# Mutating a minibinder against CheW

The target is the chemotaxis protein CheW from Sphaerotilaceae.

Target sequence: MRQMLRLAAAGESLLVPIEAVHEILEVGALTVIPRSPALLRGVMNLRGAVVPVIDLAARFGMAPTQIERRSAIVVVGLEGDAERERLTAGMLVDSVFEVLEVRADQLEPVPTLGVRIPAGLVLGMVNLPGGYSAVLNLEQILHPEQLCELIGAAQAD

Starting binder sequence: MKTFEEKVKEKAKKFEEPKKEYFKRQGYKPDSKYGKYQIEIQSLLVAAIAVANDDDDFFDFLQ

Folding the sequences together gives this model.
Amino acid sequence: MRQMLRLAAAGESLLVPIEAVHEILEVGALTVIPRSPALLRGVMNLRGAVVPVIDLAARFGMAPTQIERRSAIVVVGLEGDAERERLTAGMLVDSVFEVLEVRADQLEPVPTLGVRIPAGLVLGMVNLPGGYSAVLNLEQILHPEQLCELIGAAQAD
Amino acid sequence: MKTFEEKVKEKAKKFEEPKKEYFKRQGYKPDSKYGKYQIEIQSLLVAAIAVANDDDDFFDFLQ
């Protein structure tokens, strides 16, 4: 039994483990890095740290998020095995909903057809009353090495 | 002449040690699997903004 935060991006219902969620913020002013890809929507100052904000729809290869009143930034972390070994990033999403419990036997394999989200970014699917929701693979979504490359290669067109 | 990418990487190296020290004060392991990427990402972000705006102090991450 795991608690998951349900959220929406690019018309998809999505789940992330609640233990990876550090906080949920309204979308405020973001500092845009000139010529950055749509994936890197901007950066924010979170209690003295510079935190990248990933546009989750753009990460899926879809149209970038249109920020509206329900939009949110979900601050998540990748942590090491036993120590403070954290990478923190924000995910820009269309909406945030409820926390719900997911049993391990509710997790189904990602189907080969009919999924709009790139399969490597999803760990599995969960059948919920409103339909299926995809459990996100946060390590692949944030992909630390790719983030370093994207930021370091910011275009000078 | 240096490209934007080269300027960013060069400037990011100047931020790495101060950022590492900041995280150590927070009880962080900067040489761990994700800790090293956190430091690198933070340094690259600050550098990219500084180069793009020609402003070395755009984000003061040492305050």

Every structure and every effect on binding described here is a computer prediction, and none has been measured.

## 1. E5D/Y34R/L44I

The first design puts E5D/Y34R/L44I into the starting binder, our initial template. Predicted outcome: loss of affinity. No reliable bound structure emerges. In the template, helix 1 residue E5 touches target A153, and helix 2 residue L44 meets target C148 and I151. Y34, also in helix 2, lies against target L78, E79, G80, R86, L87 and P144 and hydrogen-bonds to target E139. A charged arginine may suit that partly greasy site poorly, although any of the three mutations could be responsible. The template is kept.

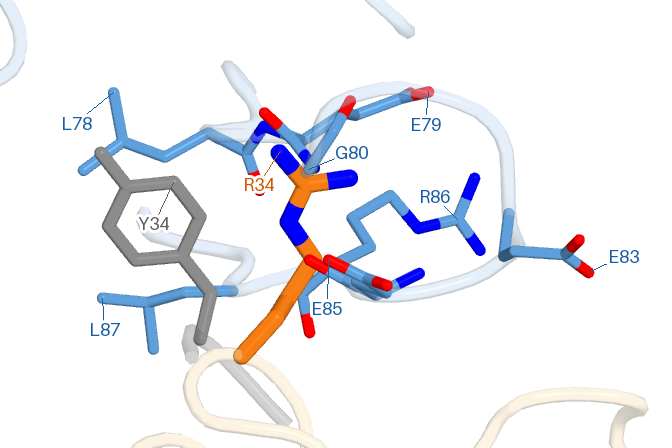
Y34R laid onto the template's pose near target L78, R86 and L87, with the old side chain gray, the new one orange and target residues blue. Throughout, dashed lines are the polar contacts of just the one model drawn; a bond that most other predictions lack is treated as absent in the text.

## 2. Q42R/L45K

According to the prediction, Q42R/L45K makes the binder worse at holding the target, with no dependable pose. Both positions lie in helix 2. Q42 rests on target V50 and hydrogen-bonds to its backbone, while L45 fills a hydrophobic patch formed by target I33, V43, V50, P52 and I151. Burying a lysine there would be costly, which is a plausible explanation, though the arginine may contribute. Neither mutation is retained.

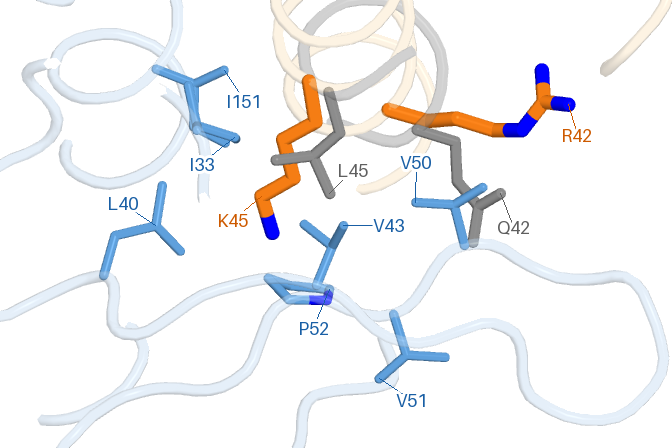
Q42R/L45K laid onto the template's pose beside target I33, V43, V50, P52 and I151.

## 3. E40Q/L45I

E40Q/L45I is worth a look, because it greatly improves predicted binding. Q40, in helix 2, touches target C148 just as the glutamate did, and I45 meets the same five target residues as the leucine. Elsewhere, binder F4 and V8 replace K9 against target G152. Isoleucine's branching may fit the patch better, or removing a negative charge may help near target E145, but such similar contacts cannot settle the matter. This design becomes the template.

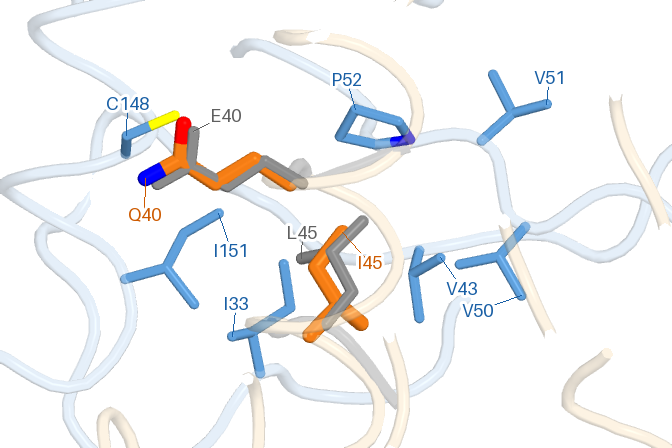
E40Q/L45I with target I33, V43, V50, P52, C148 and I151.

## 4. E5G

Should E5G be made, recognition of the target is expected to continue essentially unaltered. E5 lies against target G152 and A153, whereas the glycine hydrogen-bonds through its backbone to target D157. Binder T3 and F4 also find new partners in the target's tail as F4 and V8 leave target G152. One set of peripheral contacts seems to substitute for another, and the template stays.

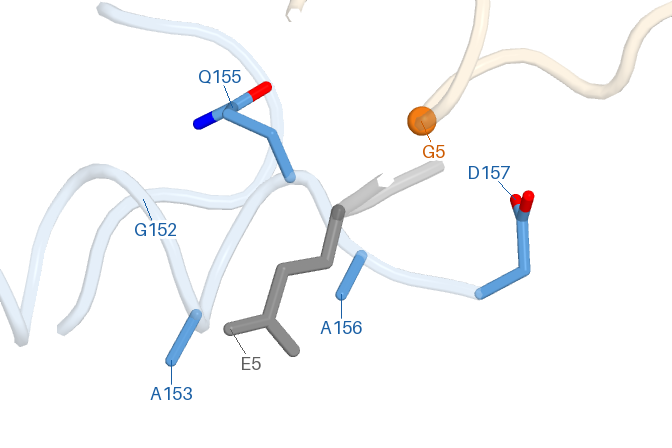
E5G beside target G152, A153 and D157.

## 5. F4W/K33Y/Y34H

Next comes F4W/K33Y/Y34H. Predicted outcome: a large loss of affinity. The complex cannot be modelled convincingly. In the template, F4 touches target R35 and G152, and K33, at the start of helix 2, forms a salt bridge with target E139. Tyrosine cannot supply that charge, tryptophan demands more room at position 4, and histidine offers target L78 and L87 a more polar ring than Y34 does. These possible costs cannot be separated, and the design is set aside.

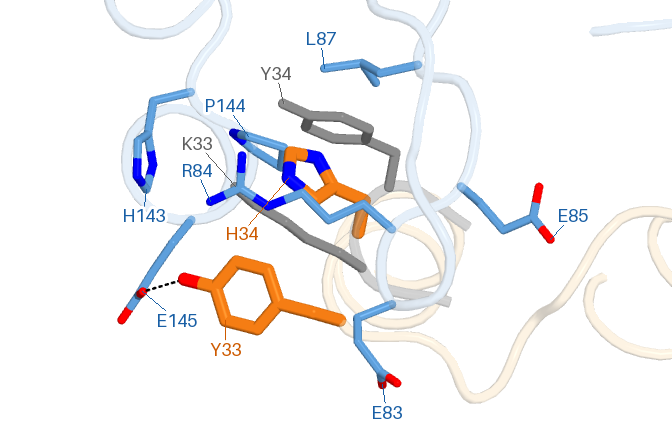
K33Y/Y34H with target E85, L87 and P144.

## 6. E16A/Q40K/I45L

According to the prediction, E16A/Q40K/I45L makes the binder much worse at holding the target, leaving its placement uncertain. E16, in helix 1, has no lasting target contact. Q40K puts a positive charge where glutamine met target C148, and I45L restores the original residue at the hydrophobic patch. The result fits a preference for isoleucine, but the starting binder docks with leucine, so that reversal is unlikely to be the whole explanation. The template is unchanged.

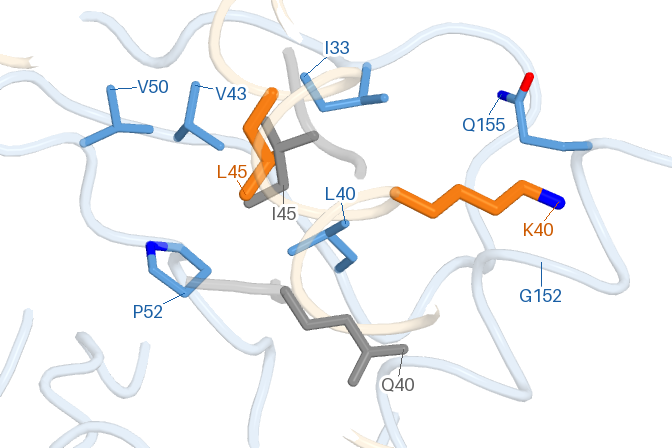
Q40K/I45L with target I33, V43, V50, P52 and G152.

## 7. Q38M

Q38M deserves a look, because it severely impairs predicted binding. From helix 2, Q38 leans on target L87 and hydrogen-bonds to the backbone of target T88. Methionine loses that bond and only grazes L87, while binder Y28 loses its bond to target R86. Because this mutation stands alone, the loss can be assigned to it. The likely reason is that the target's strand needs a polar partner here, which an amide provides and a thioether does not. Q38 stays.

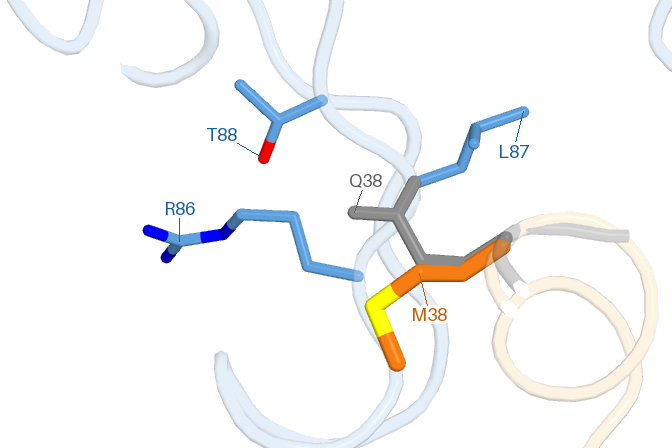
Q38M next to target R86, L87 and T88.

## 8. Y22N/Y28N

Should Y22N/Y28N be made, recognition of the target is expected to deteriorate sharply, and no trustworthy pose is found. Y22, in helix 1, brushes target R47, G48 and A49. Y28, in the following loop, lies against target R84 and R86 and hydrogen-bonds to R86. Small, polar asparagines probably remove useful packing surface, against the target or within the binder itself. Neither is carried forward.

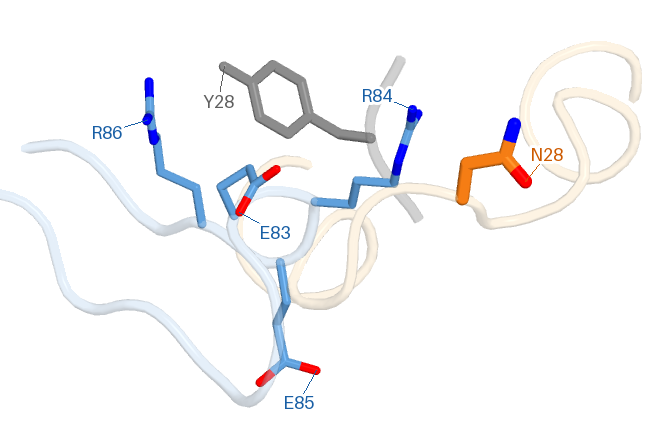
Y28N laid onto the template's pose near target R84, E85 and R86.

## 9. E5F/Y28R/I45V

Now take E5F/Y28R/I45V. Predicted outcome: a steep loss of affinity. Again there is no credible docked structure. E5F puts a bulky ring where glutamate met target G152 and A153. Y28R brings a positive charge toward target R84 and R86, inviting repulsion, and I45V removes a carbon from the side chain filling the hydrophobic patch. Any of these could hurt, and the template stands.

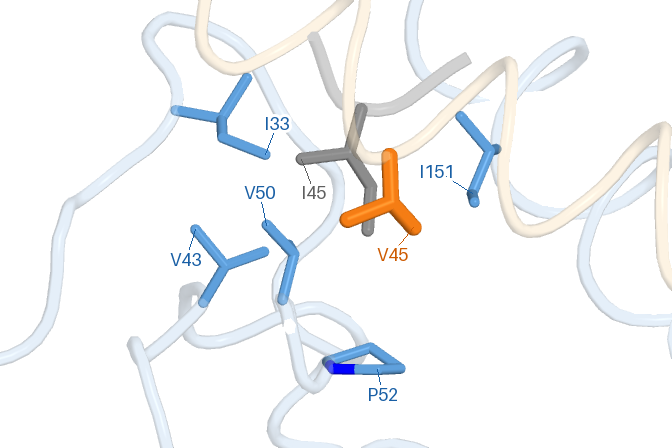
I45V with target I33, V43, V50, P52 and I151.

## 10. Y22F/Q42E/A48K

According to the prediction, Y22F/Q42E/A48K makes the binder better at holding the target. F22 settles against target G48 and A49, which the tyrosine only skimmed, and E42 preserves glutamine's contacts with target V50. In helix 2, A48 scarcely reached the target. K48 extends along target R35 and I151, hydrogen-bonding to S36 and to the backbones of R35, I151 and A153.

Lysine suits such a site because its hydrocarbon stem can pack while its amino group donates to carbonyl oxygens. That network is an attractive explanation, although its contribution is not isolated. All three mutations enter the template.

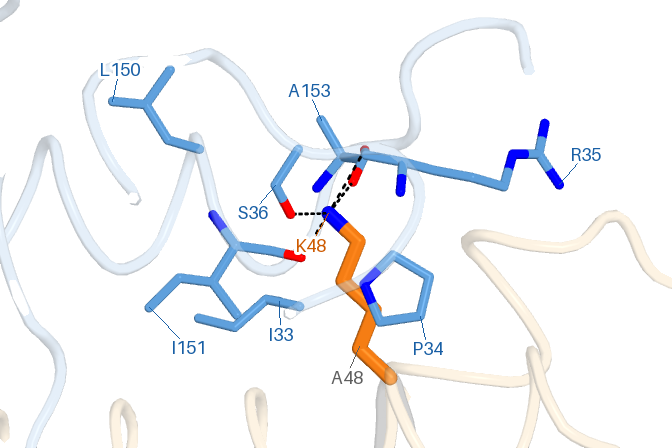
A48K among target R35, S36, I151 and A153.

## 11. E5L/E42M/K48A

E5L/E42M/K48A merits a look, because it strongly impairs predicted binding. The binder adopts a different pose, with L5 against target E145, M42 against target V43, V50 and P52, and A48 against target C148 and I151. None of these side chains can replace the hydrogen bonds made by E5 to target A154, by E42 to target V50, or by K48 to its several partners. Those polar contacts may help fix the binder's orientation. The template is retained.

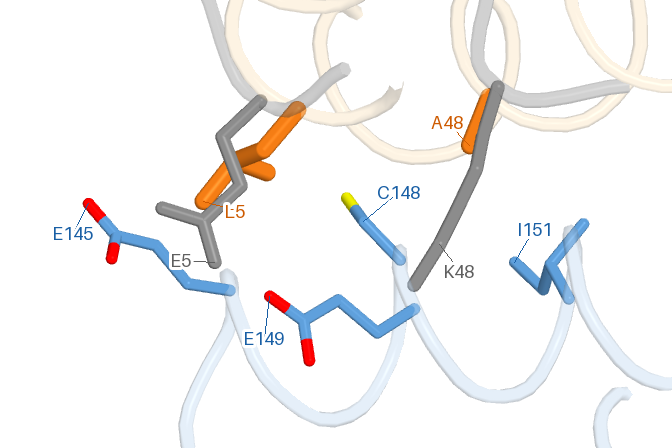
E5L/K48A near target E145, C148 and I151, with the old binder laid onto the new pose.

## 12. Y28L

Should Y28L be made, recognition of the target is predicted to remain about the same. Leucine still lies against target R84 and R86 but cannot form tyrosine's hydrogen bond to R86. Packing along the arginines therefore seems to matter more than that bond or the aromatic ring. With no clear gain, the template keeps Y28.

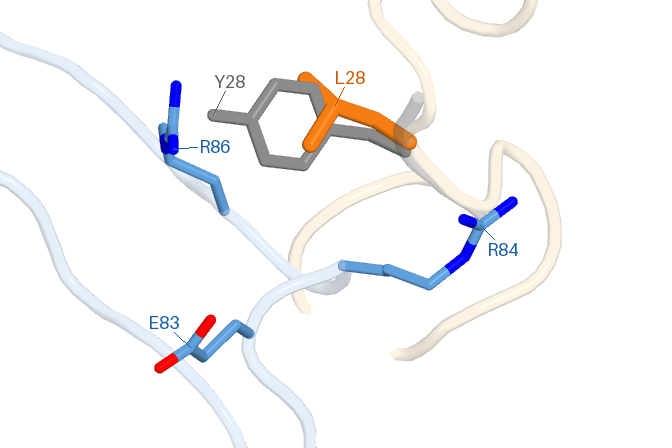
Y28L beside target R84 and R86.

## 13. F23Y

Consider F23Y, in helix 1. Predicted outcome: no appreciable change in affinity. Phenylalanine has only marginal contact with target R86, and tyrosine has equally marginal contact with target A49. Nearby, binder Q26 gains a backbone hydrogen bond to target R84, while K33 and L34's precursor are not its only neighbours to consider: K33 and Y34 both lose theirs to target E85. The added hydroxyl apparently finds no useful partner, and F23 remains.

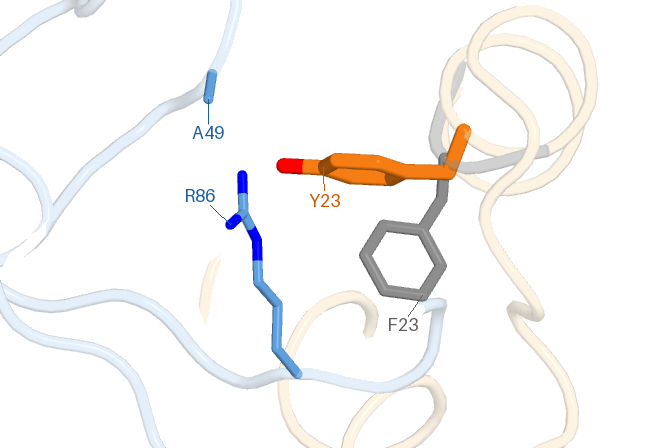
F23Y with target A49 and R86.

## 14. K19R/K29D/Y34L

According to the prediction, K19R/K29D/Y34L makes the binder better at holding the target. In helix 1, K19 hardly reached target V50, whereas R19 hydrogen-bonds to the backbone of target G48. Loop residue D29 keeps the backbone-to-backbone bond with target R84, and its negative charge may suit that arginine better than lysine did. L34 retains packing with target L78, E79, E85 and L87.

The gain comes despite losing both position 34's hydrogen bond and K33's salt bridge to target E139, as well as E42's bond to target V50. Those links appear dispensable here, though no single mutation can be credited. This design becomes the template.

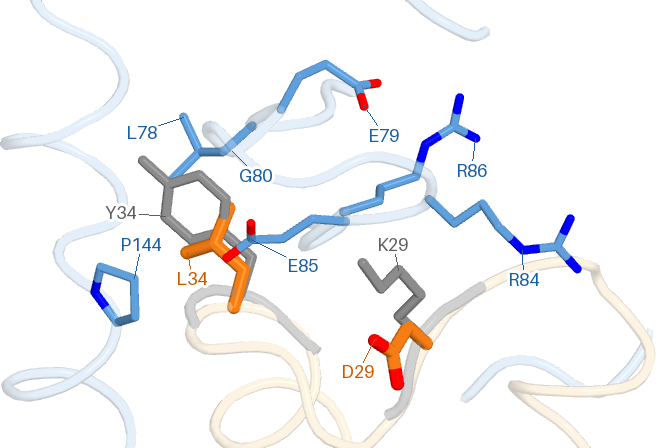
K29D/Y34L with target L78, E79, R84, E85 and R86.

## 15. F22Q/Y28I/L62A

F22Q/Y28I/L62A is worth examining, because it impairs predicted binding. Q22 only grazes target G48, giving up phenylalanine's packing on G48 and A49. I28 still meets target R86 but loses the hydrogen bond to it and the contact with target R84. In helix 3, A62 is as loosely associated with target N45, G48 and V50 as the leucine was. Reduced packing at positions 22 and 28 is a reasonable inference, and the template is kept.

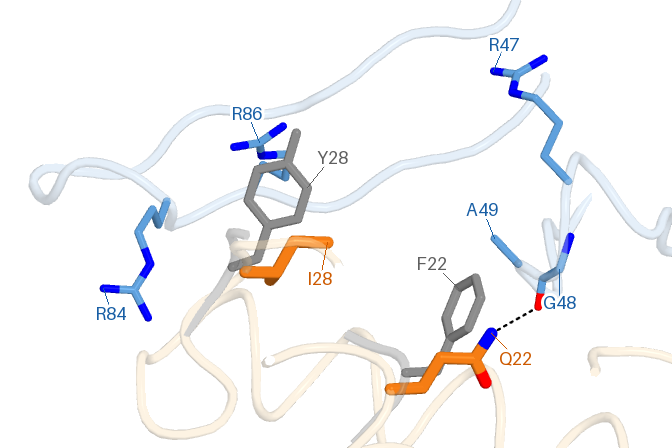
F22Q/Y28I near target G48, A49, R84 and R86.

## 16. F61Q

Should F61Q be made, recognition of the target is expected to improve. In helix 3, F61 touches target T31, V43, M44, N45 and V50. Q61 gives up this packing and hydrogen-bonds through its own backbone to target N45. Binder I49, F58 and L62 now meet target T31, V43 and N45, respectively, while a few helix 2 contacts lapse. Removing the ring may let its neighbours seat better, since no target contact specific to glutamine explains the gain. The mutation is adopted.

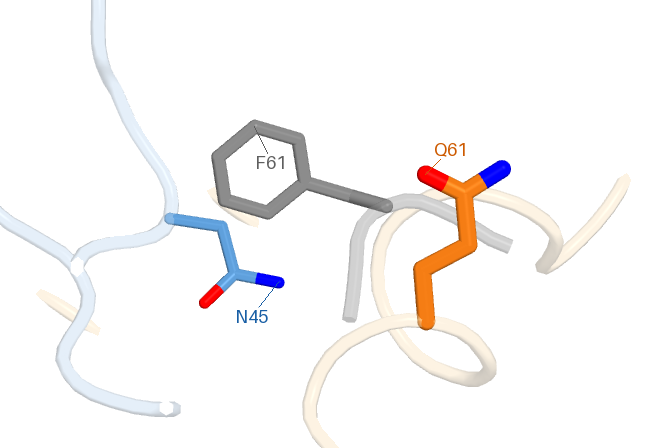
F61Q at target N45, with the old binder laid onto the new pose.

## What the predictions favor against CheW

Design 16 is the best overall. It carries K19R/Y22F/K29D/Y34L/E40Q/Q42E/L45I/A48K/F61Q and is predicted to bind far better than the starting binder, with a confidently modelled interface.

Final binder sequence: MKTFEEKVKEKAKKFEEPRKEFFKRQGYDPDSKLGKYQIQIESLIVAKIAVANDDDDFFDQLQ

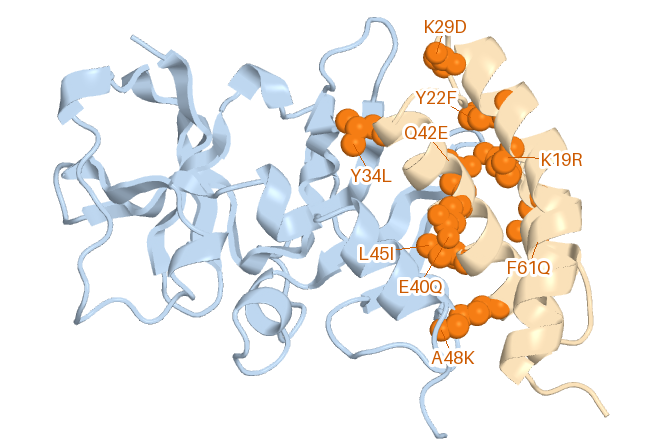
The final complex, with the target pale blue, the binder pale orange and side chains that differ from the start as orange spheres.

Helix 2 carries most of the interface. The predictions favor hydrophobic side chains at its core: I45 against target I33, V43, P52 and I151, I41 against the target's last helix, and leucine or tyrosine at 34 against target L78 and L87. Around these, they favor polar side chains that reach the target's backbone, most clearly Q38 at target T88 and probably K48 and R19.

At the edges, the preferred designs have phenylalanine at 22, tyrosine or leucine at 28, and glutamine in place of phenylalanine at 61. E5G and F23Y make little predicted difference.

The clearest mutation to avoid is Q38M. On the weaker evidence of combined mutations, the predictions also disfavor lysine or valine at 45, arginine or histidine at 34, asparagine, arginine or isoleucine at 28, polar amides at 22, and stripping the polar side chains from 5, 42 and 48 together.